The site on this peptidoglycan-binding protein, from an unclassified Streptomyces, asks a binder to cover exposed leucine, methionine and aromatic side chains while also accommodating the serines, glutamine and arginines around them. Burying nonpolar surface is generally favorable, but a polar group shut away from water needs a new partner. The binder is a helical miniprotein of 94 residues. Every structure and binding outcome described here comes from computer prediction, and none has been measured.

Target sequence: MLRQGDSGPAVVELQQRLAQLSLYRGRADGRYDGDVADAVRTFQSWTGVDSDPPGVYGAPTRRALESMTRQP

Starting binder sequence: MSYEREIDRLIELIRENPNGSREVIEEILTGLEDLLESAEERMEEHPSEAAEQLVQQLRFLIIAARRLKKNPEQKFEPIEEYLQNAKEVVRRLQ

Computed backbone of the complex, before any changes:
């Protein structure tokens, strides 16, 4: 589970996958900031994922995002 | 198919109908499905990173449009933005 304030290689992968869908335009710098949270929230809203808190990248959101993107 | 011309048509449709009726949403969805079918054929015949990205983006847009059809209170604004992004990917197919 990743959320605002987290950092590391899992956040880099998240940023790269969100960029594939043009939901994130920043650098894949491994920092889960407000722009990453907004992109996750947008993804959740458009795909109907509601089992994670808005802007929080939990297992349900990750499964959906990974099904729609290629591993970077 | 001229992907850029068809994407421009969908963007204009959104701009001309900012409150979005069911009929407008259905026409957008039909156009997206036609684009996806063509992009999938292109990917099968001439695989490329750009074609793959276009297929991914069109599949995401179709999911979003289907949800908009079920929840018509939502606005078209995010769909137009993502169509502009897809147009940039189309330019890399050359």
């Amino acid at each position: 589970m990743l959320r605002q304030g987290d950092s590391g290689p899992a956040v880099v992968e998240l940023q790269q996958r969100l960029a594939q869908l043009s939901l994130y335009r920043g650098r894949a710098d491994g920092r889960y900031d407000g722009d990453v949270a907004d992109a996750v929230r947008t993804f959740q809203s458009w795909t109907g994922v509601d089992s994670d808190p808005p802007g929080v990248y939990g297992a349900p959101t990750r499964r959906a995002l990974e099904s729609m993107t290629r591993q970077p | 198919m001229s992907y850029e011309r068809e994407i421009d048509r969908l963007i204009e449709l959104i701009r001309e109908n900012p409150n979005g009726s069911r009929e407008v949403i259905e026409e957008i969805l039909t156009g997206l499905e036609d684009l996806l079918e063509s992009a999938e054929e292109r990917m099968e015949e001439h695989p490329s990173e750009a074609a793959e990205q276009l297929v991914q983006q069109l599949r995401f847009l179709i999911i979003a449009a289907r949800r908009l059809k079920k929840n018509p209170e939502q606005k078209f604004e995010p769909i137009e933005e993502y169509l502009q992004n897809a147009k940039e990917v189309v330019r890399r197919l050359q």

The starting binder meets the target with its third and fourth helices. On helix 3, F60 lies against the target's L21, L23, F43, W46, T47 and M68, with I63 and A64 packing alongside. On helix 4, P78, I79 and Y82 gather around the target's W46. The binder's E52, Q57, R67 and N85 supply polar contacts. Each design is made from, and compared with, the best one so far, called the template. Mutations are always in the binder.

The first design combines Q57P and N85A and ranks worse than the starting binder. In the template, Q57 on helix 3 hydrogen-bonds to the target's S22 and the backbone of Q20, while N85 on helix 4 rests on S22 and hydrogen-bonds to R25. Neither replacement side chain can make such bonds, and the model finds no reliable placement for the mutant. Proline is a likely culprit because it tends to disrupt a helix, but the pair does not separate the two effects.

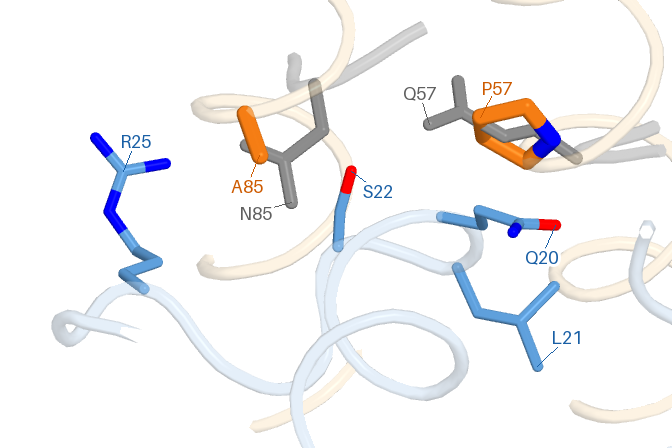
Q57P and N85A near the target's Q20, L21, S22 and R25, with old side chains in gray, new ones in orange and target residues in blue. These views use one predicted model apiece and draw its polar contacts as dashes; the text goes by what most predictions agree on, which may be fewer bonds.

F60L, on helix 3, outperforms the template in silico by a wide margin. Leucine keeps the phenylalanine's contacts with the target's L21, L23, F43, W46 and M68, giving up only T47. Nearby, the binder's Y82 now packs against the target's L21 and hydrogen-bonds to its backbone, and the binder's Q53 gains a hydrogen bond to S22, although N85 no longer rests on that serine. A compact, branched side chain seems to fill this hydrophobic patch while letting its neighbors settle against the target. This design becomes the template.

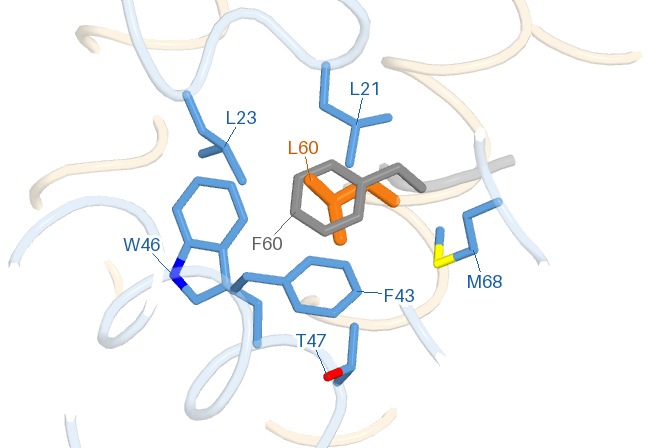
F60L among the target's L21, L23, F43, W46, T47 and M68.

With Q74E, the ranking stays about the same. Q74 sits in a binder loop and hydrogen-bonds to the target's S45, which glutamate only grazes. That bond appears to be worth little, perhaps because water can readily replace it at the edge of the site. The template keeps its glutamine.

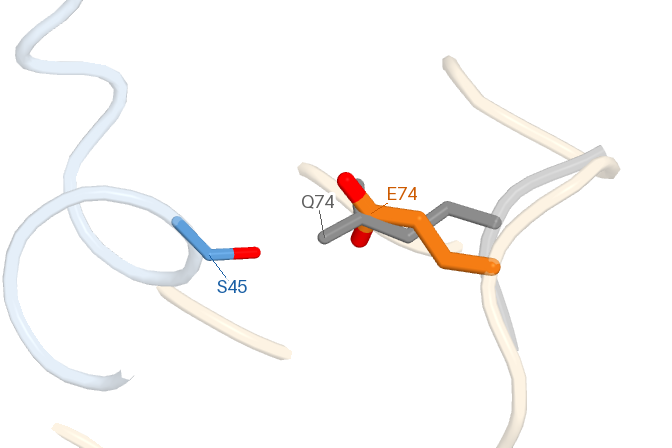
Q74E beside the target's S45.

Q53E, on helix 3, is likewise level with the template by the score. The glutamine's hydrogen bond to the target's S22 is lost, and the glutamate makes only a glancing contact with R70. Elsewhere, the binder's E49 forms a salt bridge with R70, and its Q57 packs against the target's L21 and bonds to the backbone of Q20. These polar arrangements may simply offset one another, and the mutation is not kept.

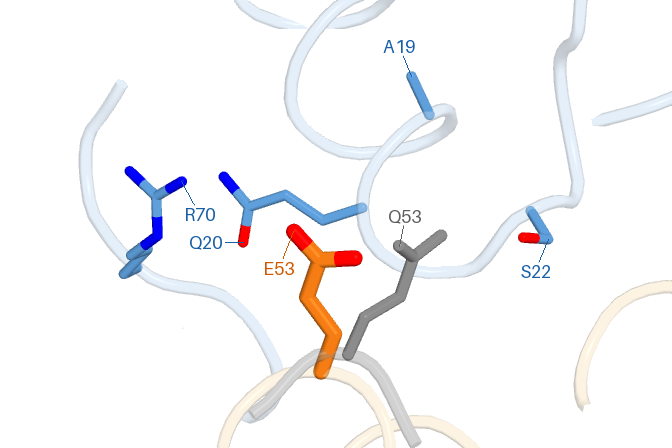
Q53E with the target's A19, Q20, S22 and R70.

L60M ranks far worse. Where leucine nestles among the target's L21, L23, F43, W46 and M68, methionine leaves the binder without a dependable docked position. The two side chains are similar in size and both nonpolar, so the likely difference is shape: methionine is longer, unbranched and more flexible. L60 stays.

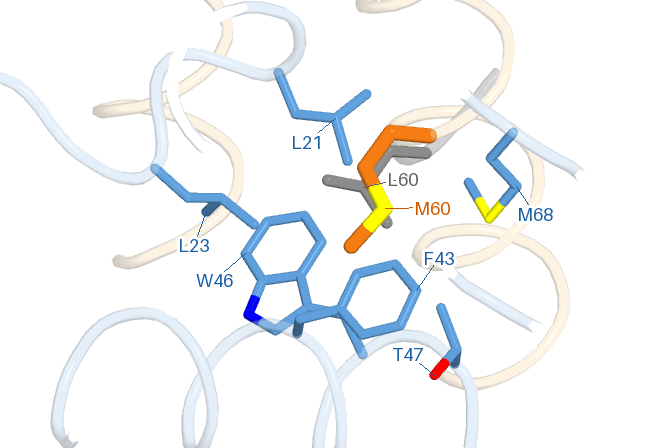
L60M at the target patch formed by L21, L23, F43, W46, T47 and M68.

Q74R is expected neither to help nor to hurt appreciably. The loop glutamine's hydrogen bond to the target's S45 disappears, and arginine finds no lasting partner on the target. Neutral, negative and positive side chains all fare alike here, which suggests that the interface depends little on this position. The template is unchanged.

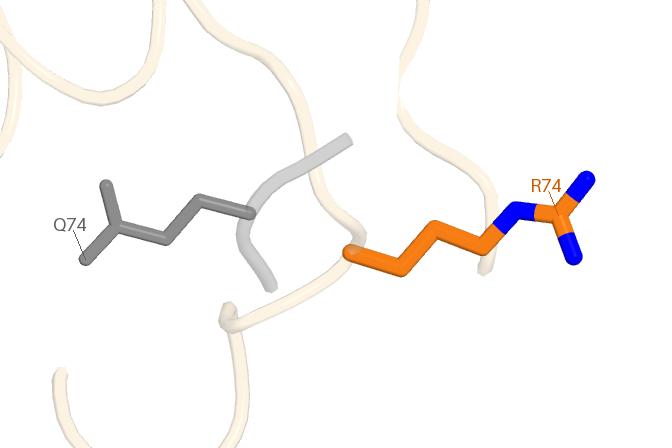
Q74R, with the old binder laid onto the new pose and no target residue close enough to be drawn.

R67Y, on helix 3, underperforms badly in silico. Arginine lies along the target's T47 and G48 and hydrogen-bonds to the backbone of S45, whereas tyrosine just brushes S45 and W46. The binder's Y82 also loses its packing and backbone bond with the target's L21, while N85 returns to S22. A rigid ring probably cannot follow this surface as a long, flexible arginine does, and the poor fit seems to spread across the interface. R67 is retained.

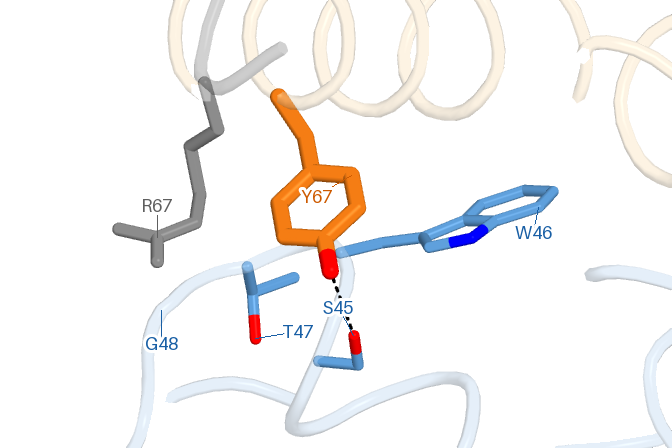
R67Y next to the target's S45, W46, T47 and G48.

L60A is far inferior to the template by the score. Alanine's methyl group is too short to stand in for leucine against the target's L21, L23, F43, W46 and M68, and no convincing complex is predicted. Shrinking the side chain presumably leaves the patch unfilled. Leucine, which ranks well above phenylalanine, methionine and alanine, remains in place.

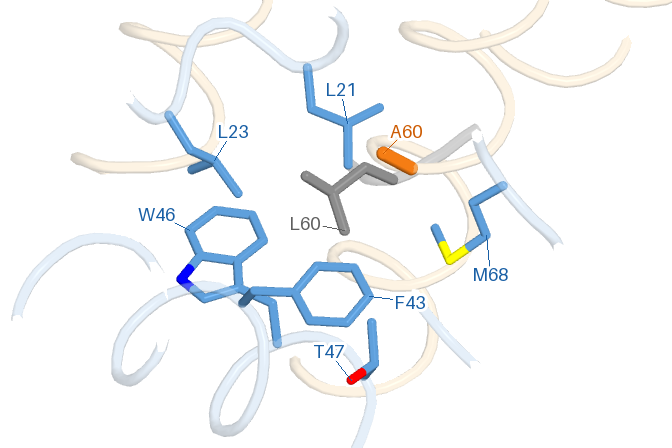
L60A facing the target's L21, L23, F43, W46, T47 and M68.

Y82R, on helix 4, is expected to hurt binding severely. The tyrosine packs against the target's L21, S22, L23 and W46 and hydrogen-bonds to the backbone of L21. With arginine, the model cannot place the binder with confidence. Tyrosine offers a broad ring for the nonpolar side chains and a hydroxyl for a polar partner, whereas arginine would remove the ring and bring a charge onto a largely hydrophobic surface. The template keeps Y82.

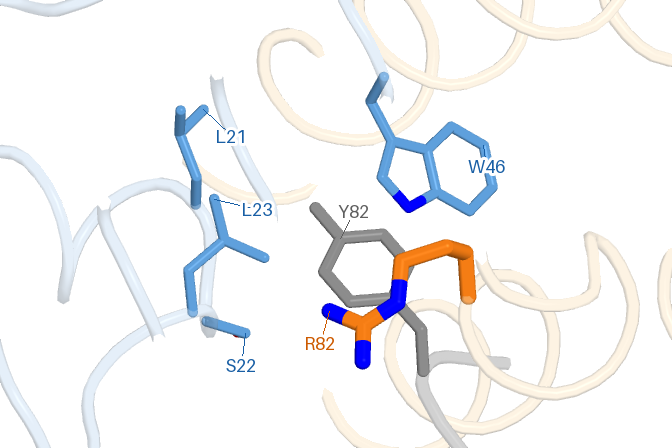
Y82R with the target's L21, S22, L23 and W46.

F76L, on helix 4, ranks better than the template. Neither side chain makes a steady contact with the target, so direct contacts do not explain the gain. The one new contact is between the binder's L61 and the target's W46. A smaller residue at 76 may let the helices pack a little differently and bring L61 within reach. The mutation is carried forward.

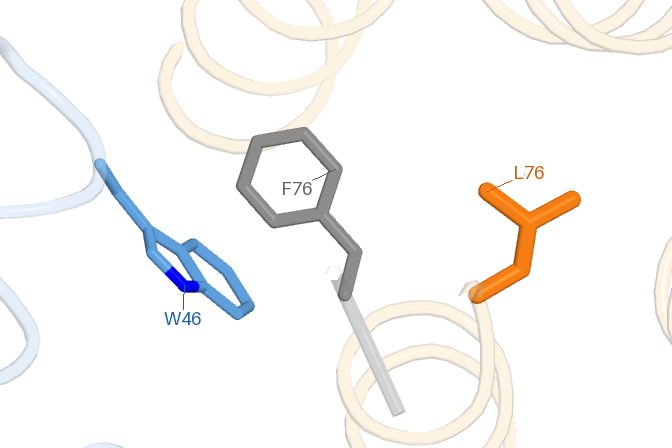
F76L and the target's W46.

For L61W, on helix 3, the result is a much worse ranking. Both leucine and tryptophan pack against the target's W46, but in the mutant the binder's Y82 loses its packing and backbone hydrogen bond with the target's L21. The bulky indole probably crowds the space by W46 and displaces this neighbor. Y82 loses the same contacts with R67Y, which hints that its seating is a useful sign of a good fit. L61 stays.

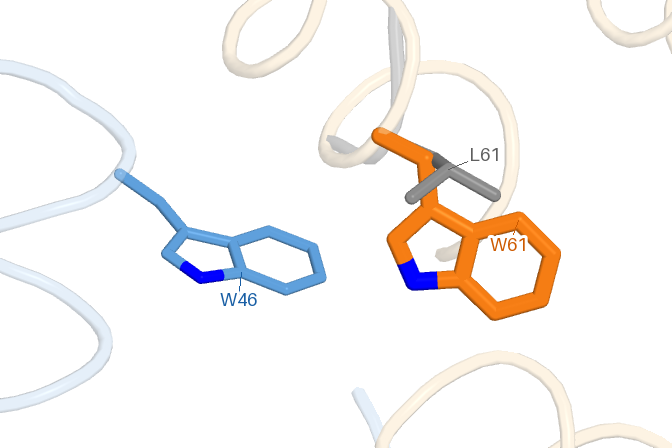
L61W against the target's W46.

I79Y, on helix 4, is superior to the template by the score. Isoleucine and tyrosine both pack against the target's W46, so the contacts alone do not account for the difference. A flat ring may cover more of the tryptophan, and this position may have room for it that position 61 lacks. The template now includes Y79.

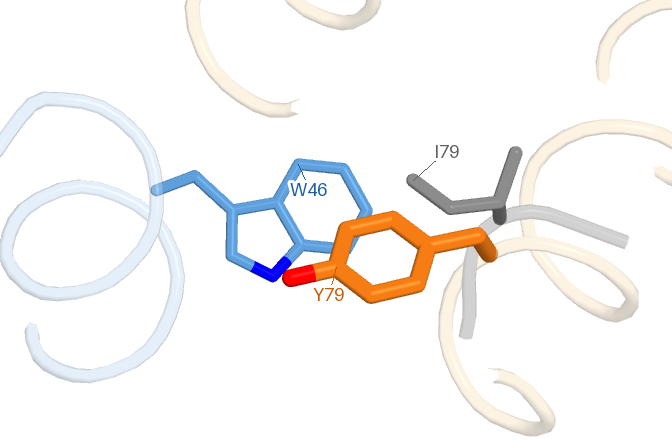
I79Y against the target's W46.

Together, E52L and P78N underperform in silico. E52, on helix 3, packs against the target's R70 and forms a salt bridge with it; leucine preserves the packing but cannot pair with the charge. At position 78 on helix 4, proline and asparagine both make only slight contact with the target's W46. The lost salt bridge is a plausible cause, but replacing a proline near the start of a helix could also matter. Neither mutation is tested alone, and both are dropped.

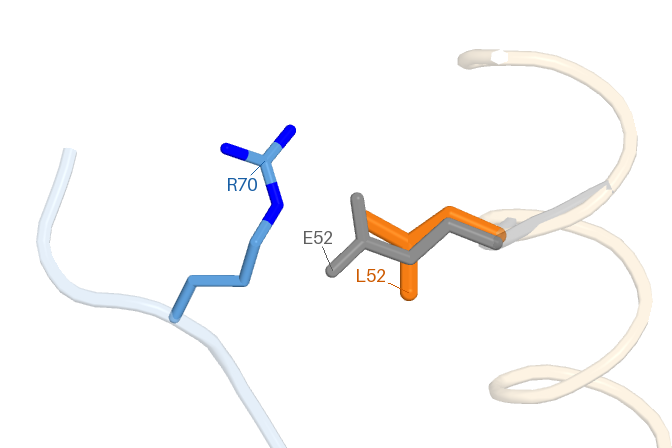
E52L beside the target's R70.

The pair Q56L and N85A is expected to help binding. On helix 3, Q56 hydrogen-bonds to the target's Q20, while leucine lightly touches Q20, L21 and M68. On helix 4, position 85 only skims the target's S22 and R25, whether it is asparagine or alanine. The design improves despite also losing a salt bridge between the binder's E88 and the target's R25. Leucine may extend the nonpolar cover, and both new residues favor helices, but the credit cannot be divided. The result does show that A85 can be tolerated, which adds to the suspicion of proline in the first design. Both mutations enter the template.

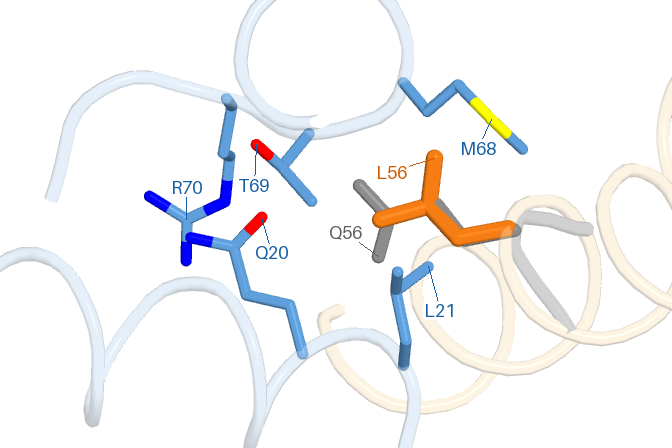
Q56L with the target's Q20, L21, M68, T69 and R70.

R67H ranks worse. In this template, the helix 3 arginine packs along the target's T47 and G48, and the shorter histidine reaches only G48. The binder's Q53 also loses a hydrogen bond to the backbone of the target's A19, and its L61 comes away from W46. As with tyrosine, a ring seems a poor substitute for arginine's flexible reach, so R67 is kept.

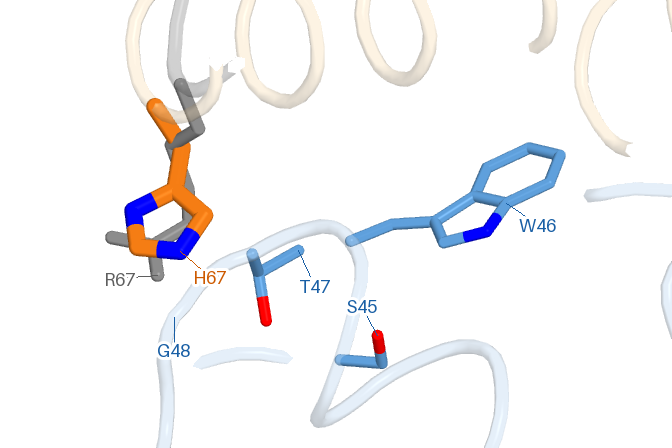
R67H near the target's S45, W46, T47 and G48.

R59L, on helix 3, is inferior to the template by the score. Arginine only grazes the target's M68, and leucine has no consistent target contact, so the contacts say little about why. Arginine may serve the binder's own surface or charge balance. The mutation is not adopted.

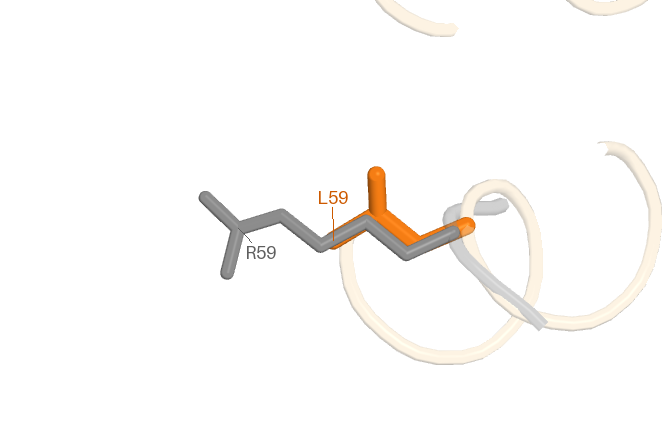
R59L, with no target residue close enough to be drawn.

The best design overall is the one made by adding Q56L and N85A, which also carries F60L, F76L and I79Y. It ranks far better than the starting binder, and its interface is predicted with confidence.

Final binder sequence: MSYEREIDRLIELIRENPNGSREVIEEILTGLEDLLESAEERMEEHPSEAAEQLVLQLRLLIIAARRLKKNPEQKLEPYEEYLQAAKEVVRRLQ

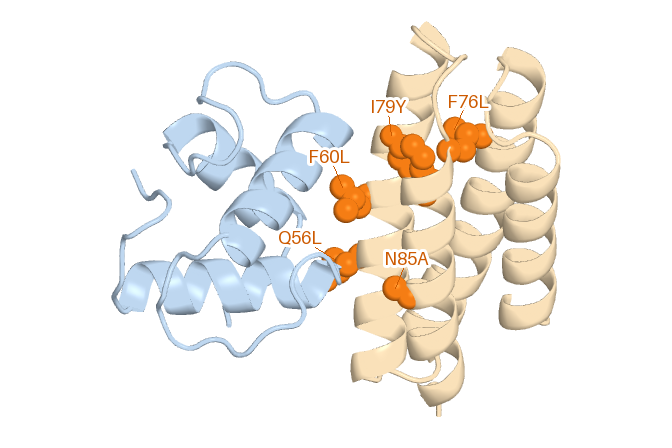
The whole final complex, with the target in pale blue, the binder in pale orange and the side chains that differ from the start as orange spheres.

The predictions favor a binder that fits the target's hydrophobic patch closely. Binder positions 60 and 82 carry the interface: a compact, branched leucine at 60 against the target's L21, L23, F43, W46 and M68, and a tyrosine at 82 that both packs on the patch and bonds to the backbone of L21. Around the target's W46, the preferred residues are leucine at 61 and tyrosine at 79, with leucine at 76 apparently helping indirectly. The binder's I63 and A64 complete the packing, though neither is varied here.

At the rim, the predictions favor a long, flexible arginine at 67 along the target's T47 and G48. The best design also keeps E52 paired with the target's R70 and Q57 bonded to S22, and includes L56 and A85, but the evidence for all four comes from double mutants. Position 74 accepts either charge, and 53 tolerates glutamate. The changes to avoid are phenylalanine, methionine or alanine at 60, tryptophan at 61, a ring at 67, arginine at 82, leucine at 59 and, probably, a proline within helix 3.